Interviewer: This site mixes greasy side chains with charged ones along exposed strands. How does a binder cover the former without stranding the latter away from water?

Designer: That is the problem posed by our target, a DUF4926 domain-containing protein from the Terrabacteria group. All the structures and outcomes here are computed, and none has been tested by experiment.

Interviewer: The target sequence is: MMAVREKSTDRQGRPLTPGARVRVLAEQGNPEASVVRVLDDYEVVTVQFEKPTKVERMYKTSEVEVV

The binder is a nanobody, numbered sequentially along its chain, and starts as: QVQLQESGGGLVQAGGSLRLSCAASERISNLGTVGWFRQGPGKEREFAAAILWNDDTTYYADSVKGRFTISRDNDKNTVYLQMNSLKPDDTAVYYCAASHVDLGPLAYIAEFYDYWGQGTQVTVSS

Folding the sequences together gives this model.
């Protein structure tokens, strides 16, 4: 098997995948959001909040926690 | 595809001011981040300023803080860079860049920007 790149994990070491629900620790109130994309090479993740916004927001993987 | 067009560059004496404009082909509300980068003679491209769509939070490189102001006008679909107290070291090609993503505090990282303008030359003479 060829080497598999390490998958990005949240603050607690849990795997991050598109569609996962996360709590965003970098924002006041730790709002929940859904993971849209994971950029493993940069250790960042984009999320979309439930509010009516079209814009994904980028966070470091250490700034989120899988719910 | 977003197209970005910078304008407002030119020659100005030290201590002077210029305002750069960046017009976008799509509504600015579809962009999460708009930023300005610059590349001086013999230097690498460096971050200057960025503005986030969601709350108009702004970020500035230390070298321009207090002298440059980034802003936007949603009705004109344009982002501005007001440059005051210009110095010869500010001489550079200035590039507007955009991402559909709200980059937050990572807005200084050029690799996360998907769209780039062609640049406008700013020359500051002593």
């Amino acid at each position: 098997m060829m080497a598999v790149r390490e998958k990005s994990t949240d603050r607690q070491g849990r795997p991050l995948t598109p569609g996962a629900r996360v709590r965003v620790l970098a924002e006041q109130g730790n709002p929940e959001a859904s993971v849209v994309r994971v950029l493993d090479d940069y250790e960042v993740v984009t999320v979309q909040f439930e509010k009516p916004t079209k814009v994904e927001r980028m966070y470091k993987t250490s700034e989120v926690e899988v719910v | 595809q977003v197209q970005l067009q910078e304008s407002g560059g030119g020659l100005v004496q030290a201590g002077g001011s210029l305002r750069l404009s960046c017009a976008a082909s799509e509504r600015i509300s579809n962009l999460g981040t708009v930023g300005w980068f610059r590349q001086g003679p013999g230097k690498e491209r460096e971050f200057a300023a960025a503005i986030l769509w969601n709350d108009d939070t702004t970020y500035y490189a230390d070298s321009v803080k207090g002298r440059f102001t980034i802003s936007r006008d949603n009705d004109k679909n344009t982002v501005y860079l007001q440059m005051n107290s210009l110095k010869p070291d500010d001489t550079a090609v200035y590039y507007c860049a955009a991402s559909h993503v709200d980059l937050g505090p990572l807005a200084y990282i050029a690799e996360f920007y998907d769209y780039w303008g062609q640049g406008t030359q700013v020359t500051v003479s002593s």

Where do they meet?

Designer: Through the binder's CDR3 loop. Its Val101 and Asp102 lie along the target's Glu56 to Met58, while its Leu103, Leu106 and Phe112 gather around Met58. Each variant is compared with the best design so far, the template.

Interviewer: Take F112M. The binder's Phe112 rests against the target's Tyr42 and Met58.

Designer: Predicted binding is reduced, and the variant has no reliable pose. Methionine is hydrophobic too, but its flexible chain may be a poor substitute for a rigid ring.

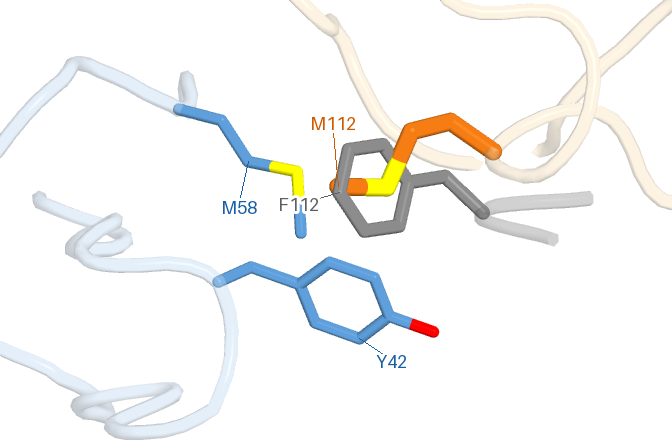
F112M beside the target's Tyr42 and Met58, with the old side chain gray, the new one orange and target residues blue. Here and below, any dashes link polar atoms that lie close in one sampled model; some don't hold up in repeat predictions, and the text doesn't count them.

Interviewer: And F112R, replacing the same ring?

Designer: That also reduces predicted binding, with no dependable placement. A charge is probably unwelcome among these largely nonpolar neighbors.

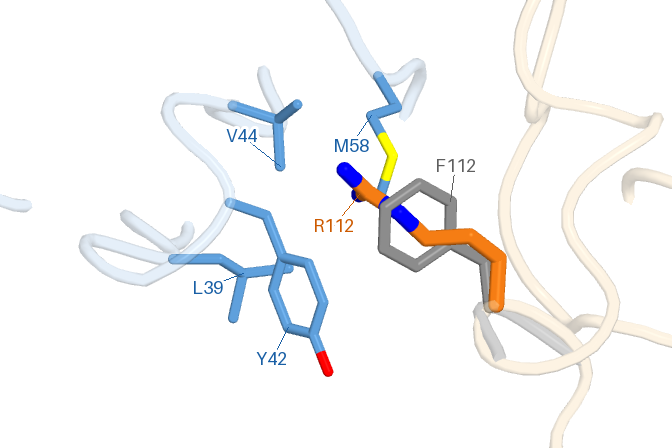
F112R, laid onto the earlier design's pose, with the target's Leu39, Tyr42, Val44 and Met58.

Interviewer: What about R27Y? The binder's Arg27, in CDR1, has no lasting contact with the target.

Designer: Predicted binding is reduced and the pose becomes uncertain. The contacts offer no explanation.

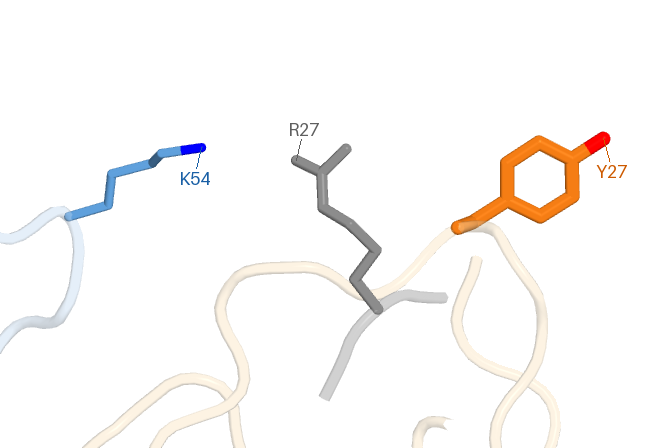
R27Y, laid onto the earlier design's pose, with the target's Lys54.

Interviewer: In L106F, the old leucine touches the target's Val44 and Met58.

Designer: Predicted binding is greatly improved, and this becomes the template. Phe106 keeps those neighbors and also reaches the target's Tyr59 and Lys60. A broad, flat ring probably covers more of the strand surface, including the hydrocarbon stretch of the lysine.

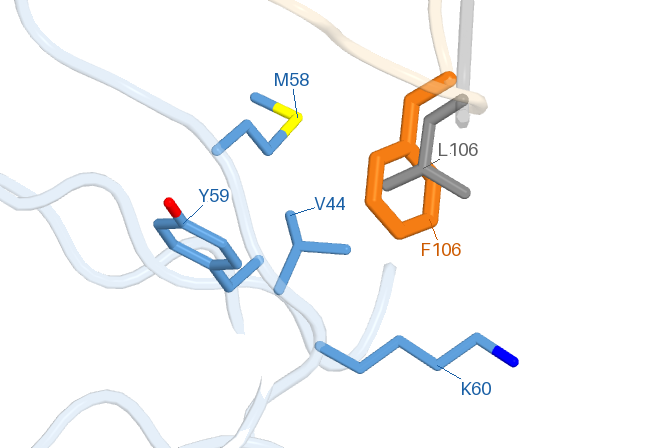
L106F with the target's Val44, Met58, Tyr59 and Lys60.

Interviewer: How does F112Y fare, adding a hydroxyl to the ring beside the target's Tyr42 and Met58?

Designer: Predicted binding is sharply reduced, and no convincing pose emerges. The hydroxyl may lack room or a hydrogen-bond partner.

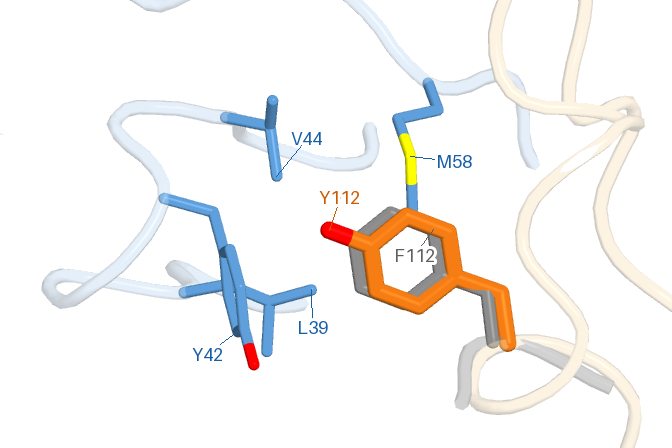
F112Y with the target's Leu39, Tyr42, Val44 and Met58.

Interviewer: Consider D102E. The binder's Asp102 forms backbone hydrogen bonds with the target's Glu56 and Met58, and a salt bridge with Arg57.

Designer: Predicted binding is essentially unchanged, so aspartate stays. Glutamate preserves those interactions and also touches the target's Val55. Either length of acid seems able to meet the flexible arginine.

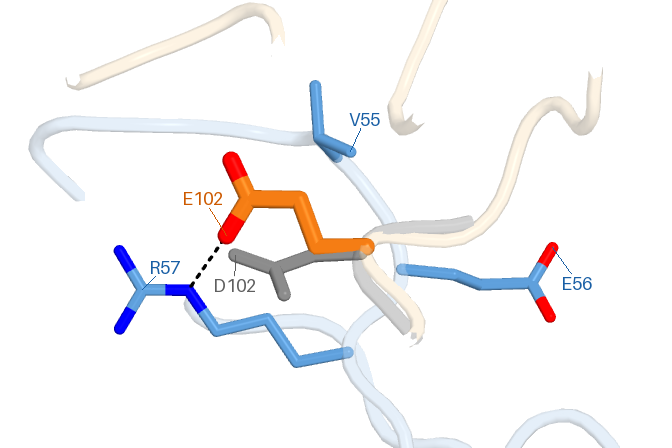
D102E with the target's Val55, Glu56 and Arg57.

Interviewer: F106K replaces the ring lying over the target's Val44, Met58, Tyr59 and Lys60. What happens?

Designer: Predicted binding is heavily reduced, leaving no trustworthy pose. Lysine likely gives up the broad hydrophobic cover while bringing a positive charge near the target's Lys60.

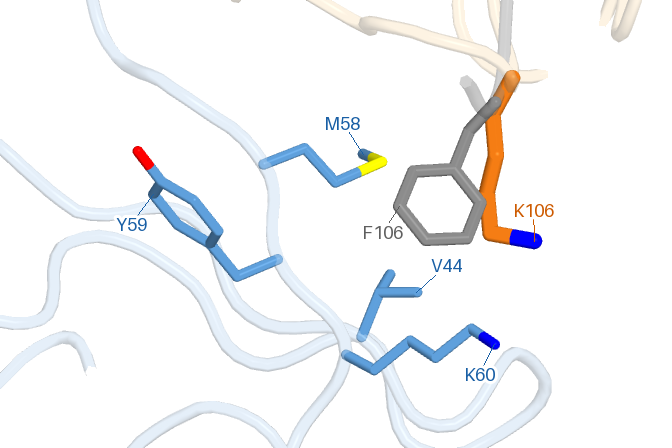
F106K with the target's Val44, Met58, Tyr59 and Lys60.

Interviewer: And F106Y, on that same patch?

Designer: Against this template, predicted binding is reduced. Tyrosine still meets the target's Val44, Met58 and Lys60, but loses Tyr59. The hydroxyl may shift how the ring sits in this setting.

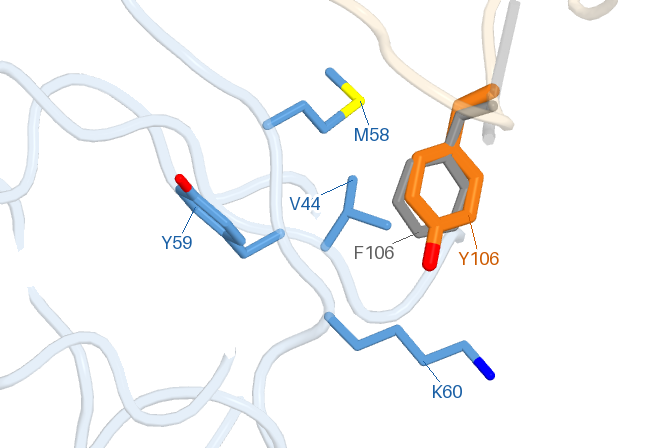
F106Y with the target's Val44, Met58, Tyr59 and Lys60.

Interviewer: With E111Q, the binder's Glu111 only grazes the target's Tyr42.

Designer: The swap leaves predicted binding about the same and is not kept. Glutamine makes equally faint contact, suggesting that the charge matters little at this stage.

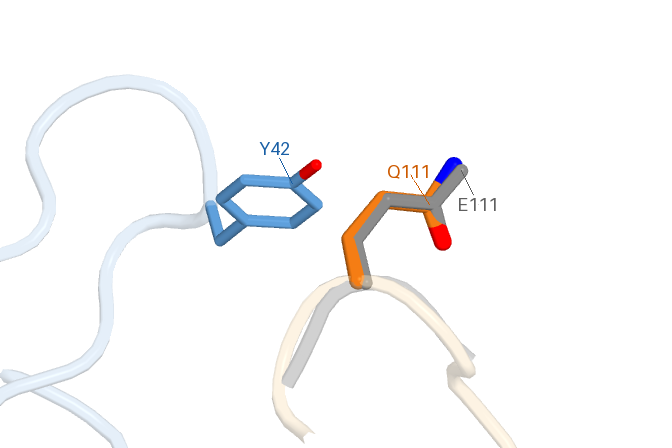
E111Q with the target's Tyr42.

Interviewer: What does G32I do? The binder's Gly32, in CDR1, just brushes the target's Val55.

Designer: Predicted binding is effectively unchanged, and glycine stays. Isoleucine finds no stable contact. The binder's Phe112 picks up the target's Leu39 and Val44, without evident benefit.

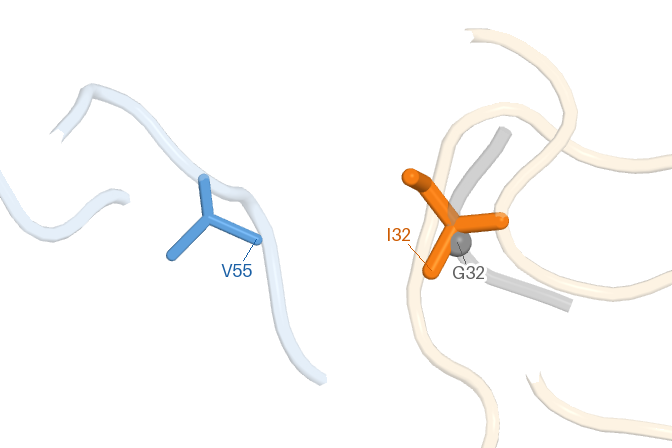
G32I with the target's Val55.

Interviewer: N54R is in CDR2, where the binder's Asn54 lightly touches the target's Arg57.

Designer: Predicted binding is improved, so the template now carries L106F+N54R. The new arginine forms a salt bridge with the target's Glu27 and lies against Arg57. Its reach and new pairing may outweigh the repulsion between neighboring positive charges. The binder's Phe112 again gains the target's Leu39 and Val44, but that also happens with G32I, so it is a weaker explanation.

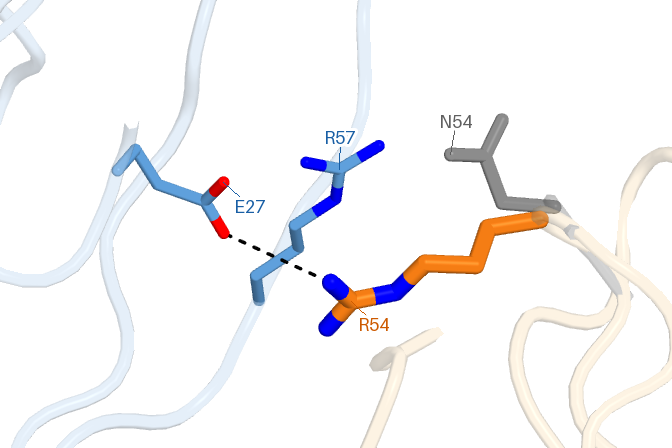
N54R with the target's Glu27 and Arg57.

Interviewer: Then F106I, exchanging the ring over the target's Val44 and Met58 to Lys60 for a branched chain?

Designer: Predicted binding is greatly reduced, and the binder has no well-defined placement. Hydrophobicity alone seems insufficient. Isoleucine branches close to the backbone and probably cannot spread across the patch.

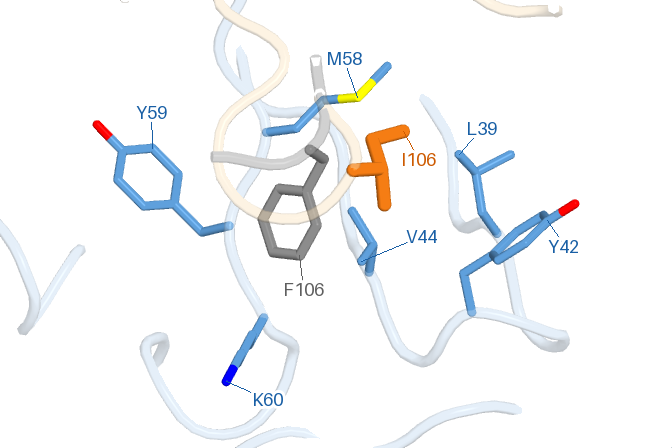
F106I with the target's Leu39, Tyr42, Val44, Met58, Tyr59 and Lys60.

Interviewer: How about L103F? The binder's Leu103 leans on the target's Met58.

Designer: Predicted binding is much the same, and leucine remains. Phenylalanine also touches only Met58, so the larger side chain apparently finds nothing more to cover.

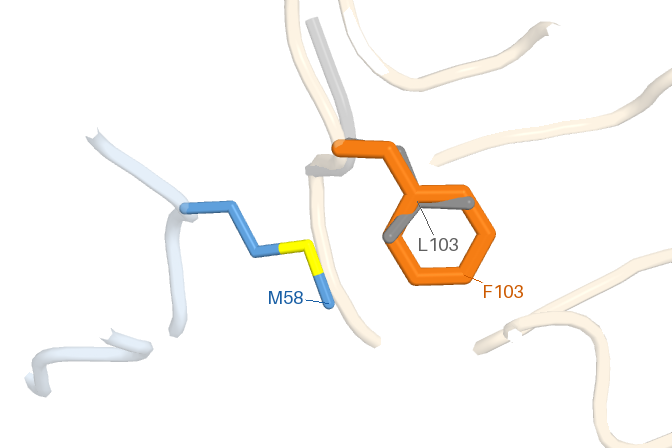
L103F with the target's Met58.

Interviewer: D102Y replaces the acid that pairs with the target's Arg57 and bonds through its backbone to Glu56 and Met58.

Designer: Here predicted binding is reduced. Tyrosine retains the backbone bonds and touches the target's Val55 and Arg57, but the salt bridge goes. The binder's Arg54 also loses its contacts with the target's Glu27 and Arg57. Since glutamate is tolerated, negative charge probably helps here, perhaps by letting the arginines sit together.

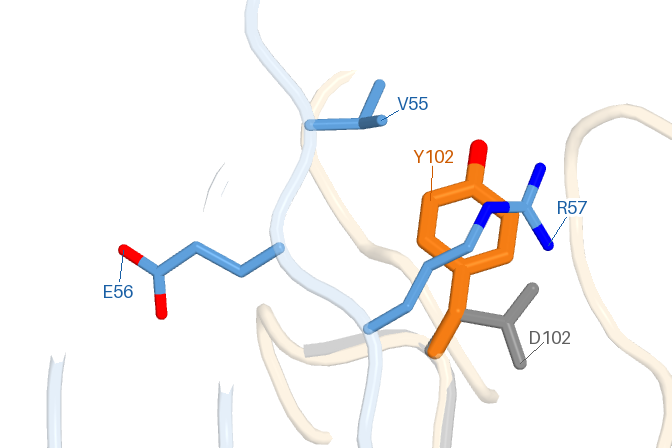
D102Y with the target's Val55, Glu56 and Arg57.

Interviewer: What of F112A? By now the binder's Phe112 contacts the target's Leu39, Tyr42, Val44 and Met58.

Designer: Predicted binding is improved, and the swap joins the template. The ring's packing is gone, but the backbone of Ala112 hydrogen-bonds to the target's Arg37, and the binder's Asp114 gains a salt bridge with that arginine. Meanwhile the binder's Arg54 loses its bridge to the target's Glu27. A tiny side chain may let the loop settle differently, an arrangement the bulkier replacements might not allow.

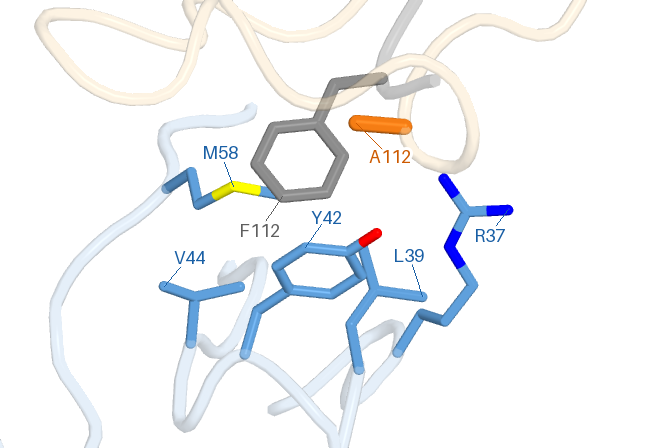
F112A with the target's Arg37, Leu39, Tyr42, Val44 and Met58.

Interviewer: F106L restores the original leucine in place of the ring on the target's Val44, Met58, Tyr59 and Lys60.

Designer: It reduces predicted binding. Leucine now reaches all the same residues, and the binder's Ala112 gains contact with the target's Met58. The list of neighbors therefore doesn't explain the loss, though a ring may cover them more fully.

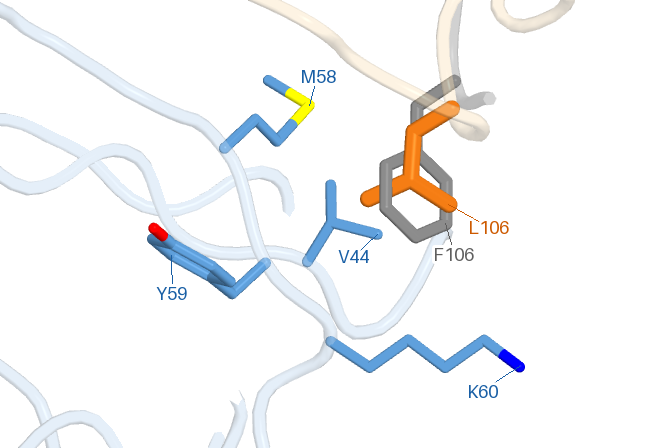
F106L with the target's Val44, Met58, Tyr59 and Lys60.

Interviewer: And F106Y on the present template, where Phe106 covers that same patch?

Designer: This time predicted binding is about unchanged, and phenylalanine is retained. Tyrosine keeps all the ring's contacts, including the target's Tyr59, and the binder's Ile109 gains the target's Val44. Whether the hydroxyl fits seems to depend on the rest of the binder.

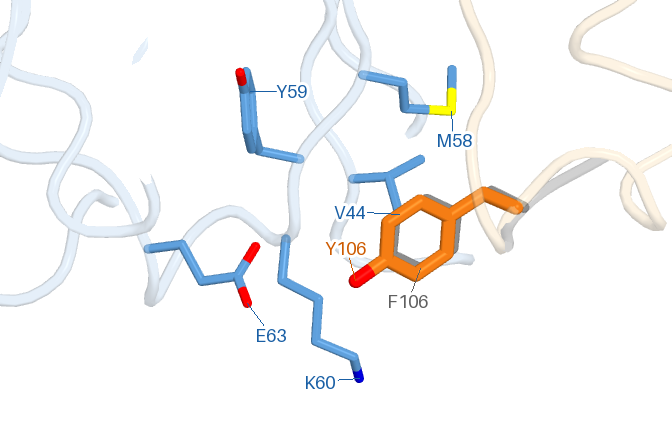
F106Y with the target's Val44, Met58, Tyr59, Lys60 and Glu63.

Interviewer: What about A112L? The binder's Ala112 has that backbone hydrogen bond to the target's Arg37.

Designer: Predicted binding is strongly reduced. Leucine touches the target's Met58, but the backbone bond disappears. The binder's Asp114 also loses the target's Arg37, and its Glu111 no longer rests on Tyr42. The binder's Arg54 regains the target's Glu27, without making up the loss. Added bulk probably undoes the loop arrangement that alanine permits.

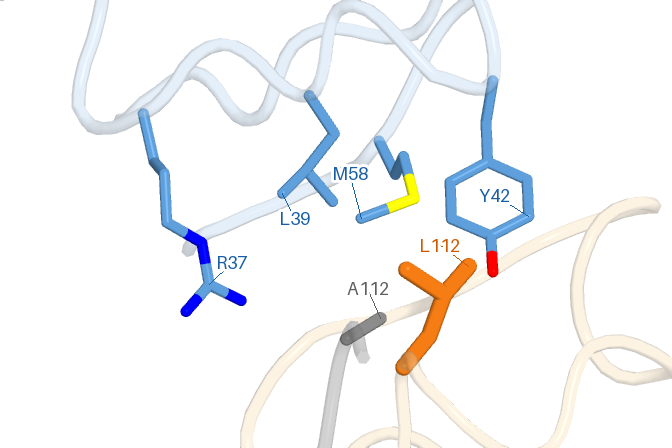
A112L with the target's Arg37, Leu39, Tyr42 and Met58.

Interviewer: Which design comes out best overall?

Designer: L106F+N54R+F112A, with a confidently modelled interface and predicted binding greatly improved over the start. Its sequence is: QVQLQESGGGLVQAGGSLRLSCAASERISNLGTVGWFRQGPGKEREFAAAILWRDDTTYYADSVKGRFTISRDNDKNTVYLQMNSLKPDDTAVYYCAASHVDLGPFAYIAEAYDYWGQGTQVTVSS

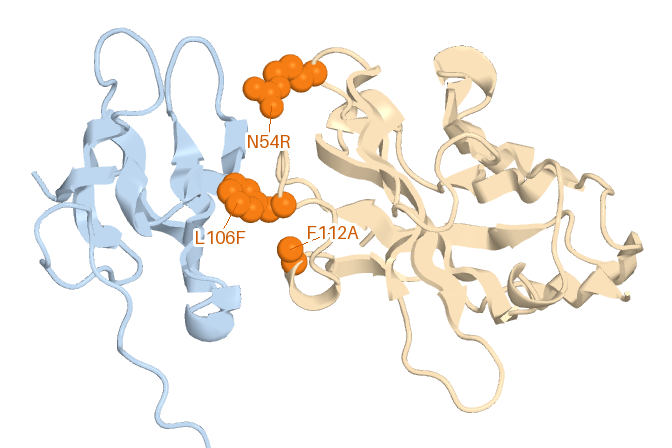
The whole final complex, with the target pale blue, the binder pale orange and side chains that differ from the start as orange spheres.

Interviewer: So what does this target want from a binder?

Designer: The predictions favor a CDR3 that follows the target's strand from Glu56 to Met58, with Val101 packed alongside and an acid at 102 making backbone hydrogen bonds. Position 103 can be leucine or phenylalanine against the target's Met58. Position 106 wants an aromatic ring, most reliably phenylalanine, over the target's Val44, Met58, Tyr59 and Lys60.

Further along, they favor alanine at 112, with its backbone and the binder's Asp114 engaging the target's Arg37, while the binder's Ile109 and Glu111 meet the target's Tyr42. Arginine is preferred to asparagine at binder position 54, although neither its salt bridge nor that of Asp102 appears in the final model.

They disfavor lysine or aliphatic side chains at 106, tyrosine at 102 or 27, and methionine, arginine, tyrosine or leucine at 112.